# Side-chain preferences of a minibinder for the exodeoxyribonuclease 7 small subunit

Target sequence: MSTQPEPGTGQGEENPPYEQAREELIEVVRRLEAGGTTLEESLTLWQRGEQLAGICQAWLDGARERLEQAIASDDED

Starting binder sequence: SSAIDAMLSPEERAIKRALARPAKARKRQLIKTIEEILEFLKELRKIKGLSRRARRIIEEIAEDAEESYREFTELLEEVAD

Predicted structure:
């Protein structure tokens, strides 16, 4: 069980690990859908969400490659 | 296209566009990629005699992918596009 980091004041938190990016993306989406943010806050959340989604996509694409490489090297040996 | 739409600020329009187009494409891409990984994992799990290192990599990715699939699909369905 991990402690949750405090959200909301960071700038330049650019490439968190996948699990963290996934959790933060989910929270960003929840906040945007729940409302109660200013227009400026909503745009900032959206921009962060796009960064996080890109991180998640890159990890998922890399995960497929890692699976293929693990099998390929295992099979060749 | 109503007078209400004409009263929306440029920022509100940008937020709507920013959420609708890239969010829709990004959601599809993430879920599709996870589905492809899960299907690939089903095939890999049929392989017998893999080294412990290969099996560990498979199971680590499977755990993350299965959890991600559940969380993304539940969230996205709950918030309805």
């Amino acid at each position: 069980m991990s402690t949750q980091p405090e959200p909301g004041t960071g700038q330049g938190e650019e490439n968190p690990p996948y699990e963290q990016a996934r959790e933060e993306l989910i929270e960003v989406v929840r906040r945007l859908e729940a409302g109660g943010t200013t227009l400026e806050e909503s745009l900032t959340l959206w921009q962060r969400g796009e960064q996080l989604a890109g991180i998640c996509q890159a990890w998922l694409d890399g995960a497929r490659e890692r699976l293929e490489q693990a099998i390929a090297s295992d099979d060749e040996d | 296209s109503s007078a209400i739409d004409a009263m929306l600020s440029p920022e509100e329009r940008a937020i709507k566009r920013a959420l609708a187009r890239p969010a829709k494409a990004r959601k599809r891409q993430l879920i599709k990629t996870i589905e492809e990984i899960l299907e690939f994992l089903k095939e890999l799990r049929k392989i017998k005699g893999l080294s412990r290192r290969a099996r560990r990599i498979i199971e680590e990715i499977a755990e993350d992918a299965e959890e991600s699939y559940r969380e993304f699909t539940e969230l996205l369905e709950e918030v309805a596009d």

The target is the exodeoxyribonuclease 7 small subunit from Actinomycetota, and the binder is an 81-residue protein with three helices. All structures, and the effects of each sequence change, are computed rather than measured.

The site is mostly helical. Target residues Leu60, Ala63, Leu67 and Ile71 form a nonpolar strip that meets binder helices 2 and 3 and the loop between them. Helix 2 also passes target Leu39, Trp46 and Glu50, while helix 3 reaches target Tyr18, Arg22, Leu25 and Ile26.

Each step makes one substitution in the binder and compares the result with the reference, the best design up to that point. A substitution is retained only if it improves on the reference.

## The binder's long helices and tail

Step 1 puts phenylalanine in place of Ile61, a helix 3 residue that rests against target Ala63 and Leu67. Computed scoring against the target places the variant below the reference. Its position on the target becomes uncertain, so no new contacts can be assigned. The rigid ring may be too bulky for the space that isoleucine fills.

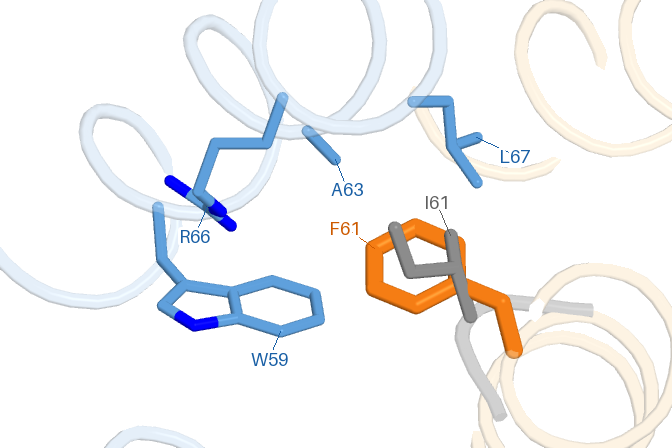
Phenylalanine in place of binder Ile61, with the old side chain gray, the new one orange, and target Trp59, Ala63, Arg66 and Leu67 blue. Throughout, dashed lines are the polar contacts of just the one model drawn; the text goes by what most predictions agree on, which may be fewer bonds.

Step 2 puts arginine in place of Gln29, which grazes target Gln57 from helix 2. According to the prediction, the binder is no better or worse at holding the target. The arginine lies more fully against Gln57, and binder Lys27 gains a contact with target Val29, but these additions appear to count for little.

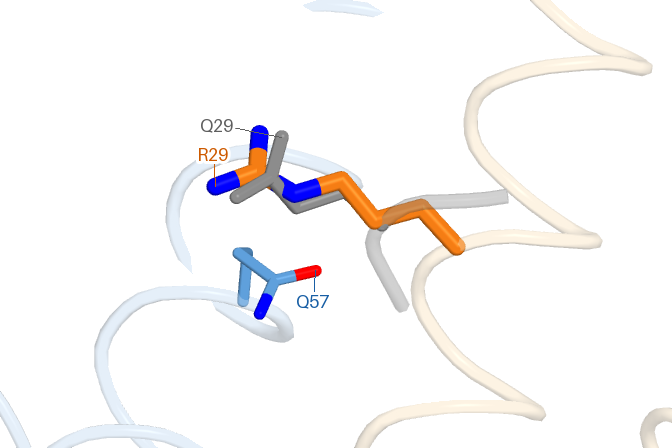
Arginine in place of binder Gln29, beside target Gln57.

Step 3 tests valine in place of Ala18, a helix 2 residue with no consistent target contact. The substitution is predicted to be unfavorable for binding. No reliable arrangement of the complex emerges, and the contacts offer no explanation. Valine branches close to the backbone and may suit this helix less well than alanine.

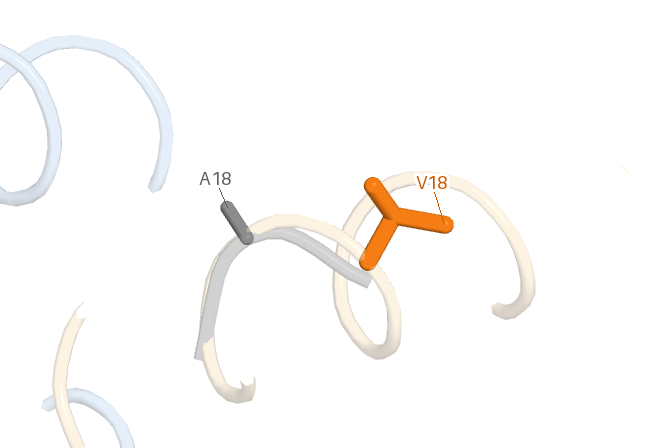
Valine in place of binder Ala18, with the old binder overlaid on the new pose and no target residue near enough to draw.

Step 4 introduces glutamate in place of Ile37, which sits in helix 2 against target Leu60. The computed ranking puts this variant far below the reference, and the binder has no well-defined placement. A likely cause is the cost of stripping water from a carboxylate to lay it against the nonpolar strip.

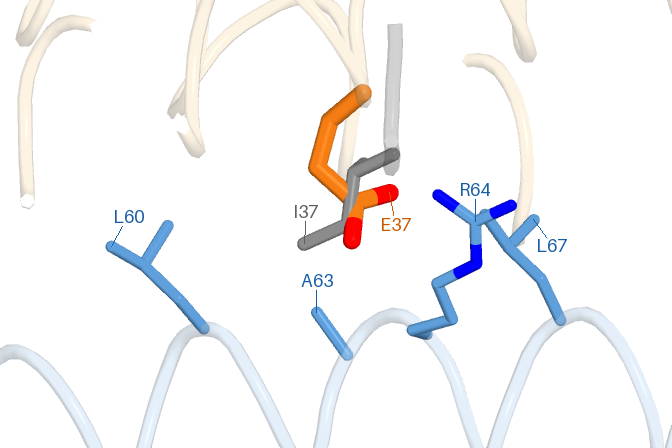
Glutamate in place of binder Ile37, with target Leu60, Ala63, Arg64 and Leu67.

Step 5 puts arginine in place of Ile15, an early helix 2 residue touching target Leu39. In the prediction, the binder becomes much worse at holding the target. The complex is too uncertain to describe, but the result suggests that a long, charged side chain cannot stand in for this hydrophobic contact.

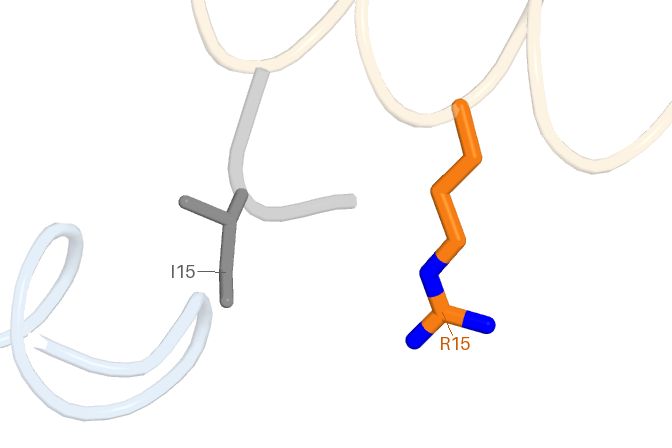
Arginine in place of binder Ile15, with the old binder superimposed on the new pose and no target residue within drawing range.

Step 6 tests lysine in place of Val79, which leans on target Glu33 from the binder's tail. The substitution is expected to be neutral for binding. Lysine forms no lasting contact, even with the oppositely charged Glu33, while binder Lys27 again meets target Val29. The tail contact is probably dispensable.

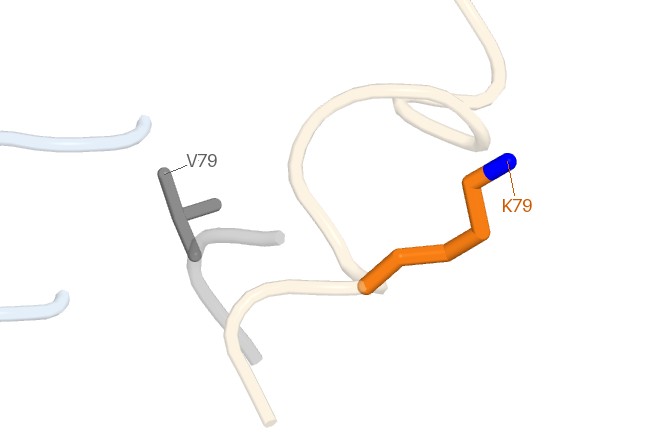
Lysine in place of binder Val79, with the old binder overlaid on the new pose and no target residue close enough to show.

## Around target Leu67 and Asp74

Step 7 puts arginine in place of Ala54, which lies early in helix 3 against target Asp74. Scoring of the modelled complex places it below the reference. Although arginine could in principle pair with aspartate, the binder takes up no dependable position. The chains may approach too closely here to admit a large side chain.

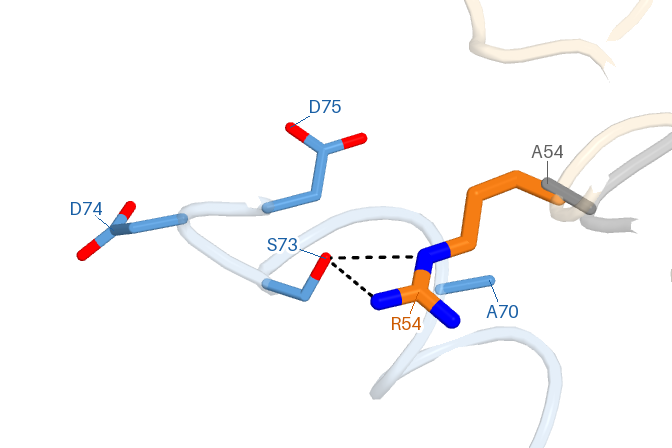
Arginine in place of binder Ala54, with target Ala70, Ser73, Asp74 and Asp75.

Step 8 introduces aspartate in place of Leu41, a helix 2 residue in contact with target Leu67. According to the prediction, this makes the binder far worse at holding the target, and its placement is unresolved. Aspartate probably brings charge into a hydrophobic cluster, and it is also a poor helix former.

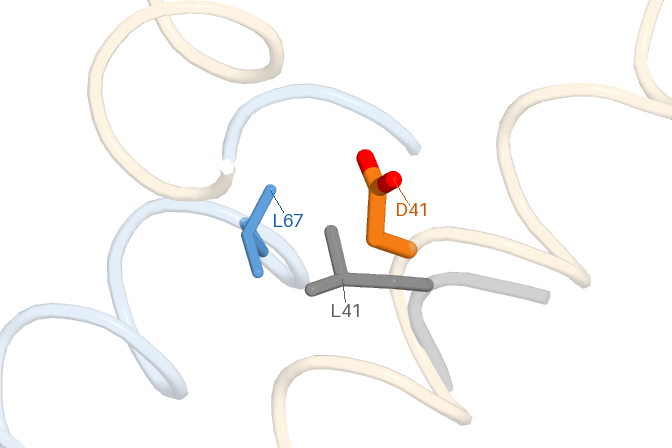
Aspartate in place of binder Leu41, beside target Leu67.

Step 9 tests isoleucine in place of Leu41, at the same contact with target Leu67. The substitution is predicted to be favorable for binding, and the variant becomes the reference. Isoleucine keeps the Leu67 contact, binder Lys27 reaches target Val29, and binder Thr33 loses its hydrogen bond to target Gln57. The Lys27 contact also appears in two neutral steps, so it is unlikely to explain the gain alone. Position 41 seems to need a nonpolar side chain, and the shape of isoleucine may fit better than that of leucine.

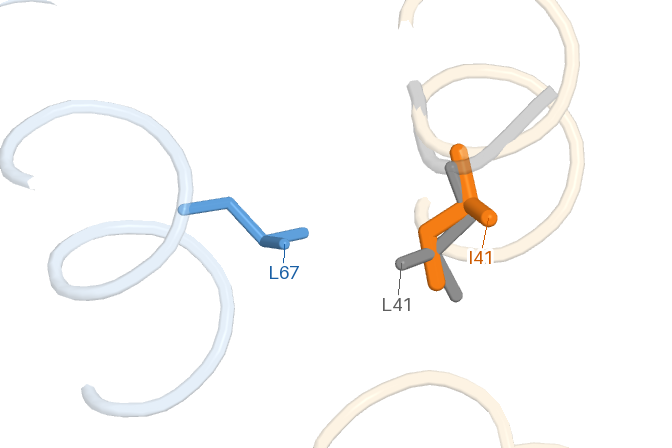
Isoleucine in place of binder Leu41, beside target Leu67.

## Around target Trp46, Tyr18 and Arg22

Step 10 puts serine in place of Pro22, which lies within helix 2 and only brushes target Trp46. Computed scoring places the variant far above the reference, and it becomes the new reference, carrying both Ser22 and Ile41. The serine forms a hydrogen bond with Trp46. It also restores the backbone amide hydrogen that proline lacks, which should allow a more regular helix. Either effect could contribute, and this step does not separate them.

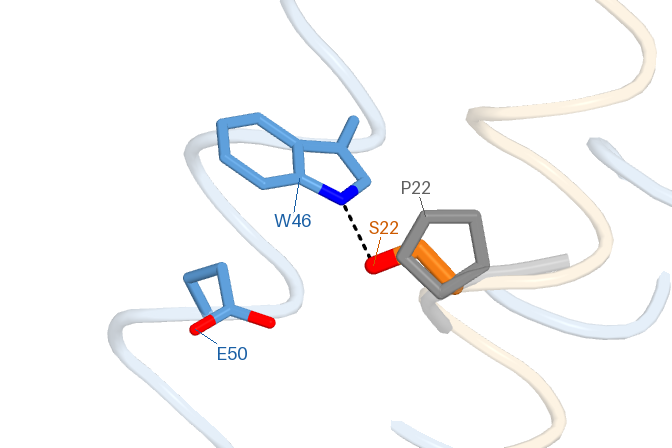
Serine in place of binder Pro22, with target Trp46 and Glu50.

Step 11 introduces tyrosine in place of Ser68, a helix 3 residue hydrogen-bonded to target Tyr18 and Arg22. The binder is predicted to become worse at holding the target. The ring touches target Tyr18, Arg22, Cys56, Trp59 and Leu60, but the hydrogen bonds disappear. Broader contact apparently does not make up for well-placed polar bonds, and the ring may crowd the site.

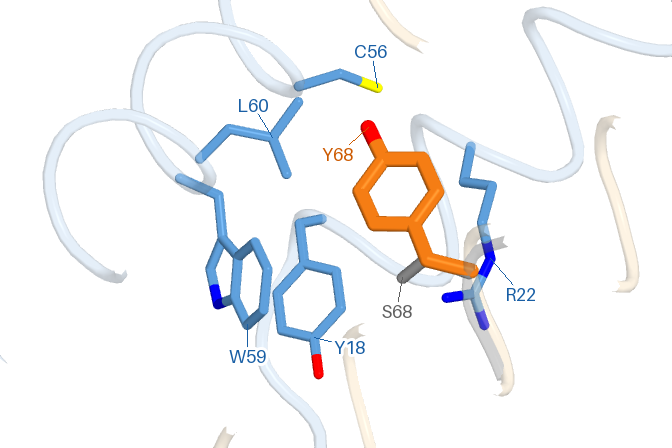
Tyrosine in place of binder Ser68, among target Tyr18, Arg22, Cys56, Trp59 and Leu60.

Step 12 tests lysine in place of Glu71, a helix 3 residue that now lies against target Arg22 and near the similarly charged target Glu23. The charge reversal is computed to be neutral for binding. Lysine keeps the Arg22 contact and removes the pairing of negative charges, but binder Glu67 loses its salt bridge to Arg22. These effects may cancel.

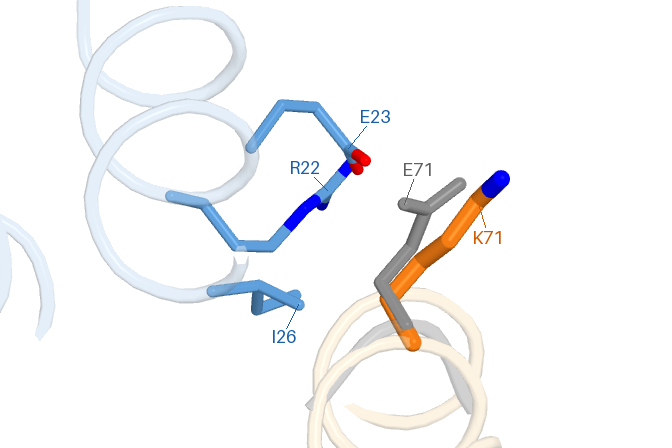
Lysine in place of binder Glu71, with target Arg22, Glu23 and Ile26.

Step 13 puts valine in place of Asp64, which meets target Trp59 from helix 3. The computed ranking leaves it level with the reference. Valine touches target Tyr18 as well as Trp59, and binder Ser22 settles against target Trp46. The added nonpolar contact may be too modest to matter, or may be offset by valine's weak preference for helices.

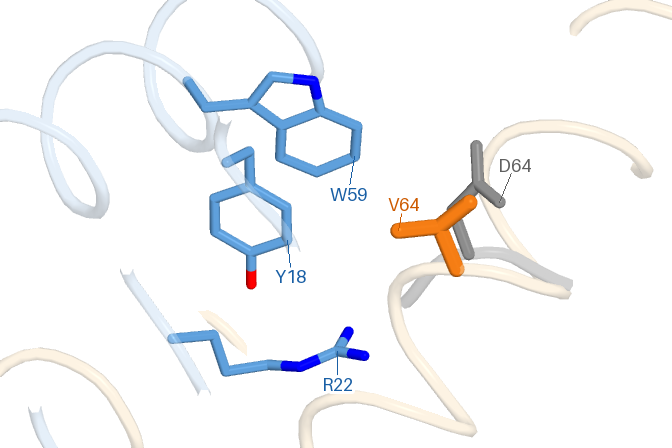
Valine in place of binder Asp64, with target Tyr18, Arg22 and Trp59.

## The target's loop and helical faces

Step 14 introduces glutamine in place of Ile4, a helix 1 residue resting on Gly36 and Thr38 of the target's loop. According to the prediction, the binder holds the target about as well as before. Glutamine does not maintain the loop contacts, while binder Arg26 adds close contact with target Glu50. The isoleucine's hold on the loop probably contributes little.

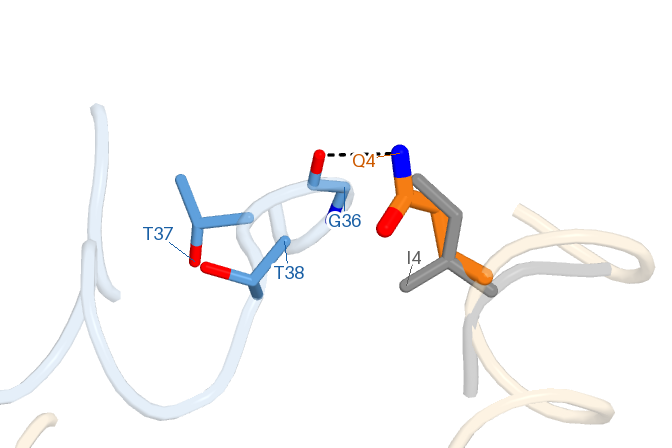
Glutamine in place of binder Ile4, near target Gly36, Thr37 and Thr38.

Step 15 tests leucine in place of Ile37, the helix 2 neighbor of target Leu60. The substitution is modelled as neutral for binding. Leucine contacts target Arg64 instead, and binder Leu30 also loses touch with Leu60. Taken with the glutamate variant, this suggests that nonpolar character matters more here than exact shape.

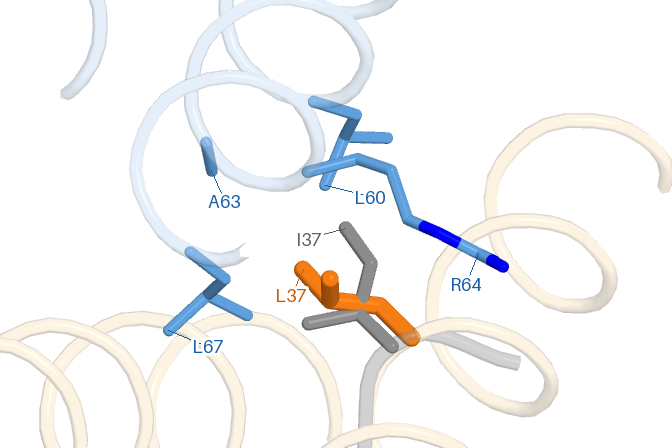
Leucine in place of binder Ile37, with target Leu60, Ala63, Arg64 and Leu67.

Step 16 puts threonine in place of Arg26, a helix 2 residue that forms a salt bridge with target Glu50 and touches target Ala53. Scoring of the predicted complex places it level with the reference. The shorter threonine hardly reaches either partner. Elsewhere, binder Asp5 meets target Gly35 and binder Ile4 leaves target Gly36. The salt bridge seems to add little, perhaps because water competes for both charges.

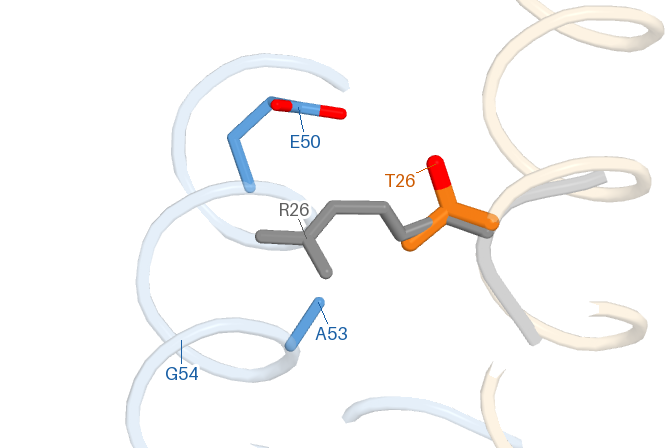
Threonine in place of binder Arg26, with target Glu50, Ala53 and Gly54.

Step 17 introduces lysine in place of Phe72, whose ring extends from helix 3 onto target Arg22, Leu25 and Ile26. In the prediction, the binder becomes much worse at holding the target. Lysine finds no stable partner, binder Leu30 loses target Leu60, and the salt bridge from binder Glu67 to target Arg22 breaks. The ring probably anchors this end of the interface, where a positive charge suits neither the nonpolar patch nor the nearby arginine.

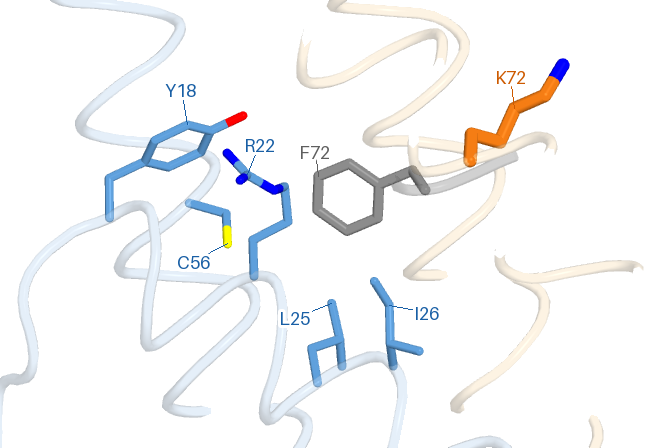
Lysine in place of binder Phe72, with target Tyr18, Arg22, Leu25, Ile26 and Cys56.

Step 18 tests asparagine in place of Ser1, the binder's N-terminal residue, which skims target Gly36. The substitution is predicted to be neutral for binding. Asparagine makes fuller contact with Gly36, but a chain end is probably too mobile to gain much from it.

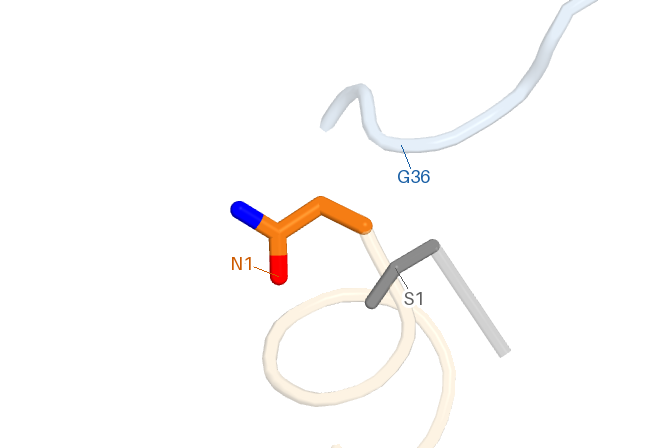
Asparagine in place of binder Ser1, beside target Gly36.

## The whole interface

The best design overall is the reference from step 10, with serine in place of Pro22 and isoleucine in place of Leu41. Its predicted binding ranks far above that of the starting design, and its interface is modelled with confidence.

Final binder sequence: SSAIDAMLSPEERAIKRALARSAKARKRQLIKTIEEILEFIKELRKIKGLSRRARRIIEEIAEDAEESYREFTELLEEVAD

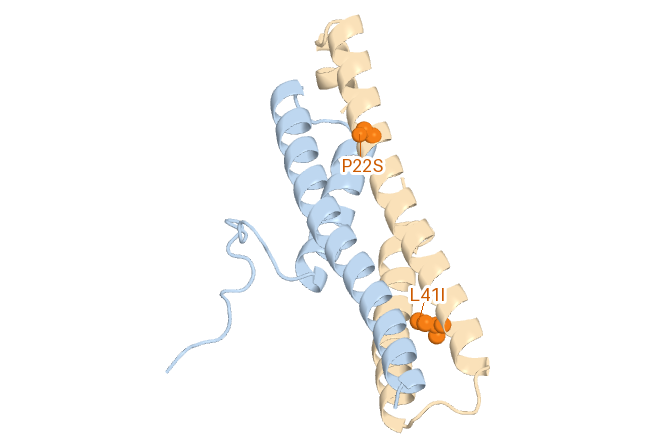
The final complex, with the target pale blue, the binder pale orange, and the changed binder side chains, Ser22 and Ile41, as orange spheres.

The predictions favor a binder that covers the target's nonpolar surfaces with hydrophobic side chains of matching size. Binder Ile15 meets target Leu39, and binder Phe72 covers target Leu25 and Ile26. Along the target's strip from Leu60 to Leu67, binder position 37 accepts isoleucine or leucine, position 41 prefers isoleucine to leucine, and position 61 prefers isoleucine to phenylalanine. Small residues are favored elsewhere: serine at binder position 22 to bond with target Trp46, serine at 68 to bond with target Tyr18 and Arg22, and alanine at binder positions 18 and 54.

The predictions weigh most heavily against the charged residues tested at binder positions 15, 37, 41 and 72, and against proline at 22. They also disfavor the larger side chains tested at 18, 54, 61 and 68. Binder positions 1, 4, 26, 29, 64, 71 and 79 each tolerate the one substitution examined, so they are the likeliest places for variation while the hydrophobic anchors and the hydrogen-bonding serines are preserved.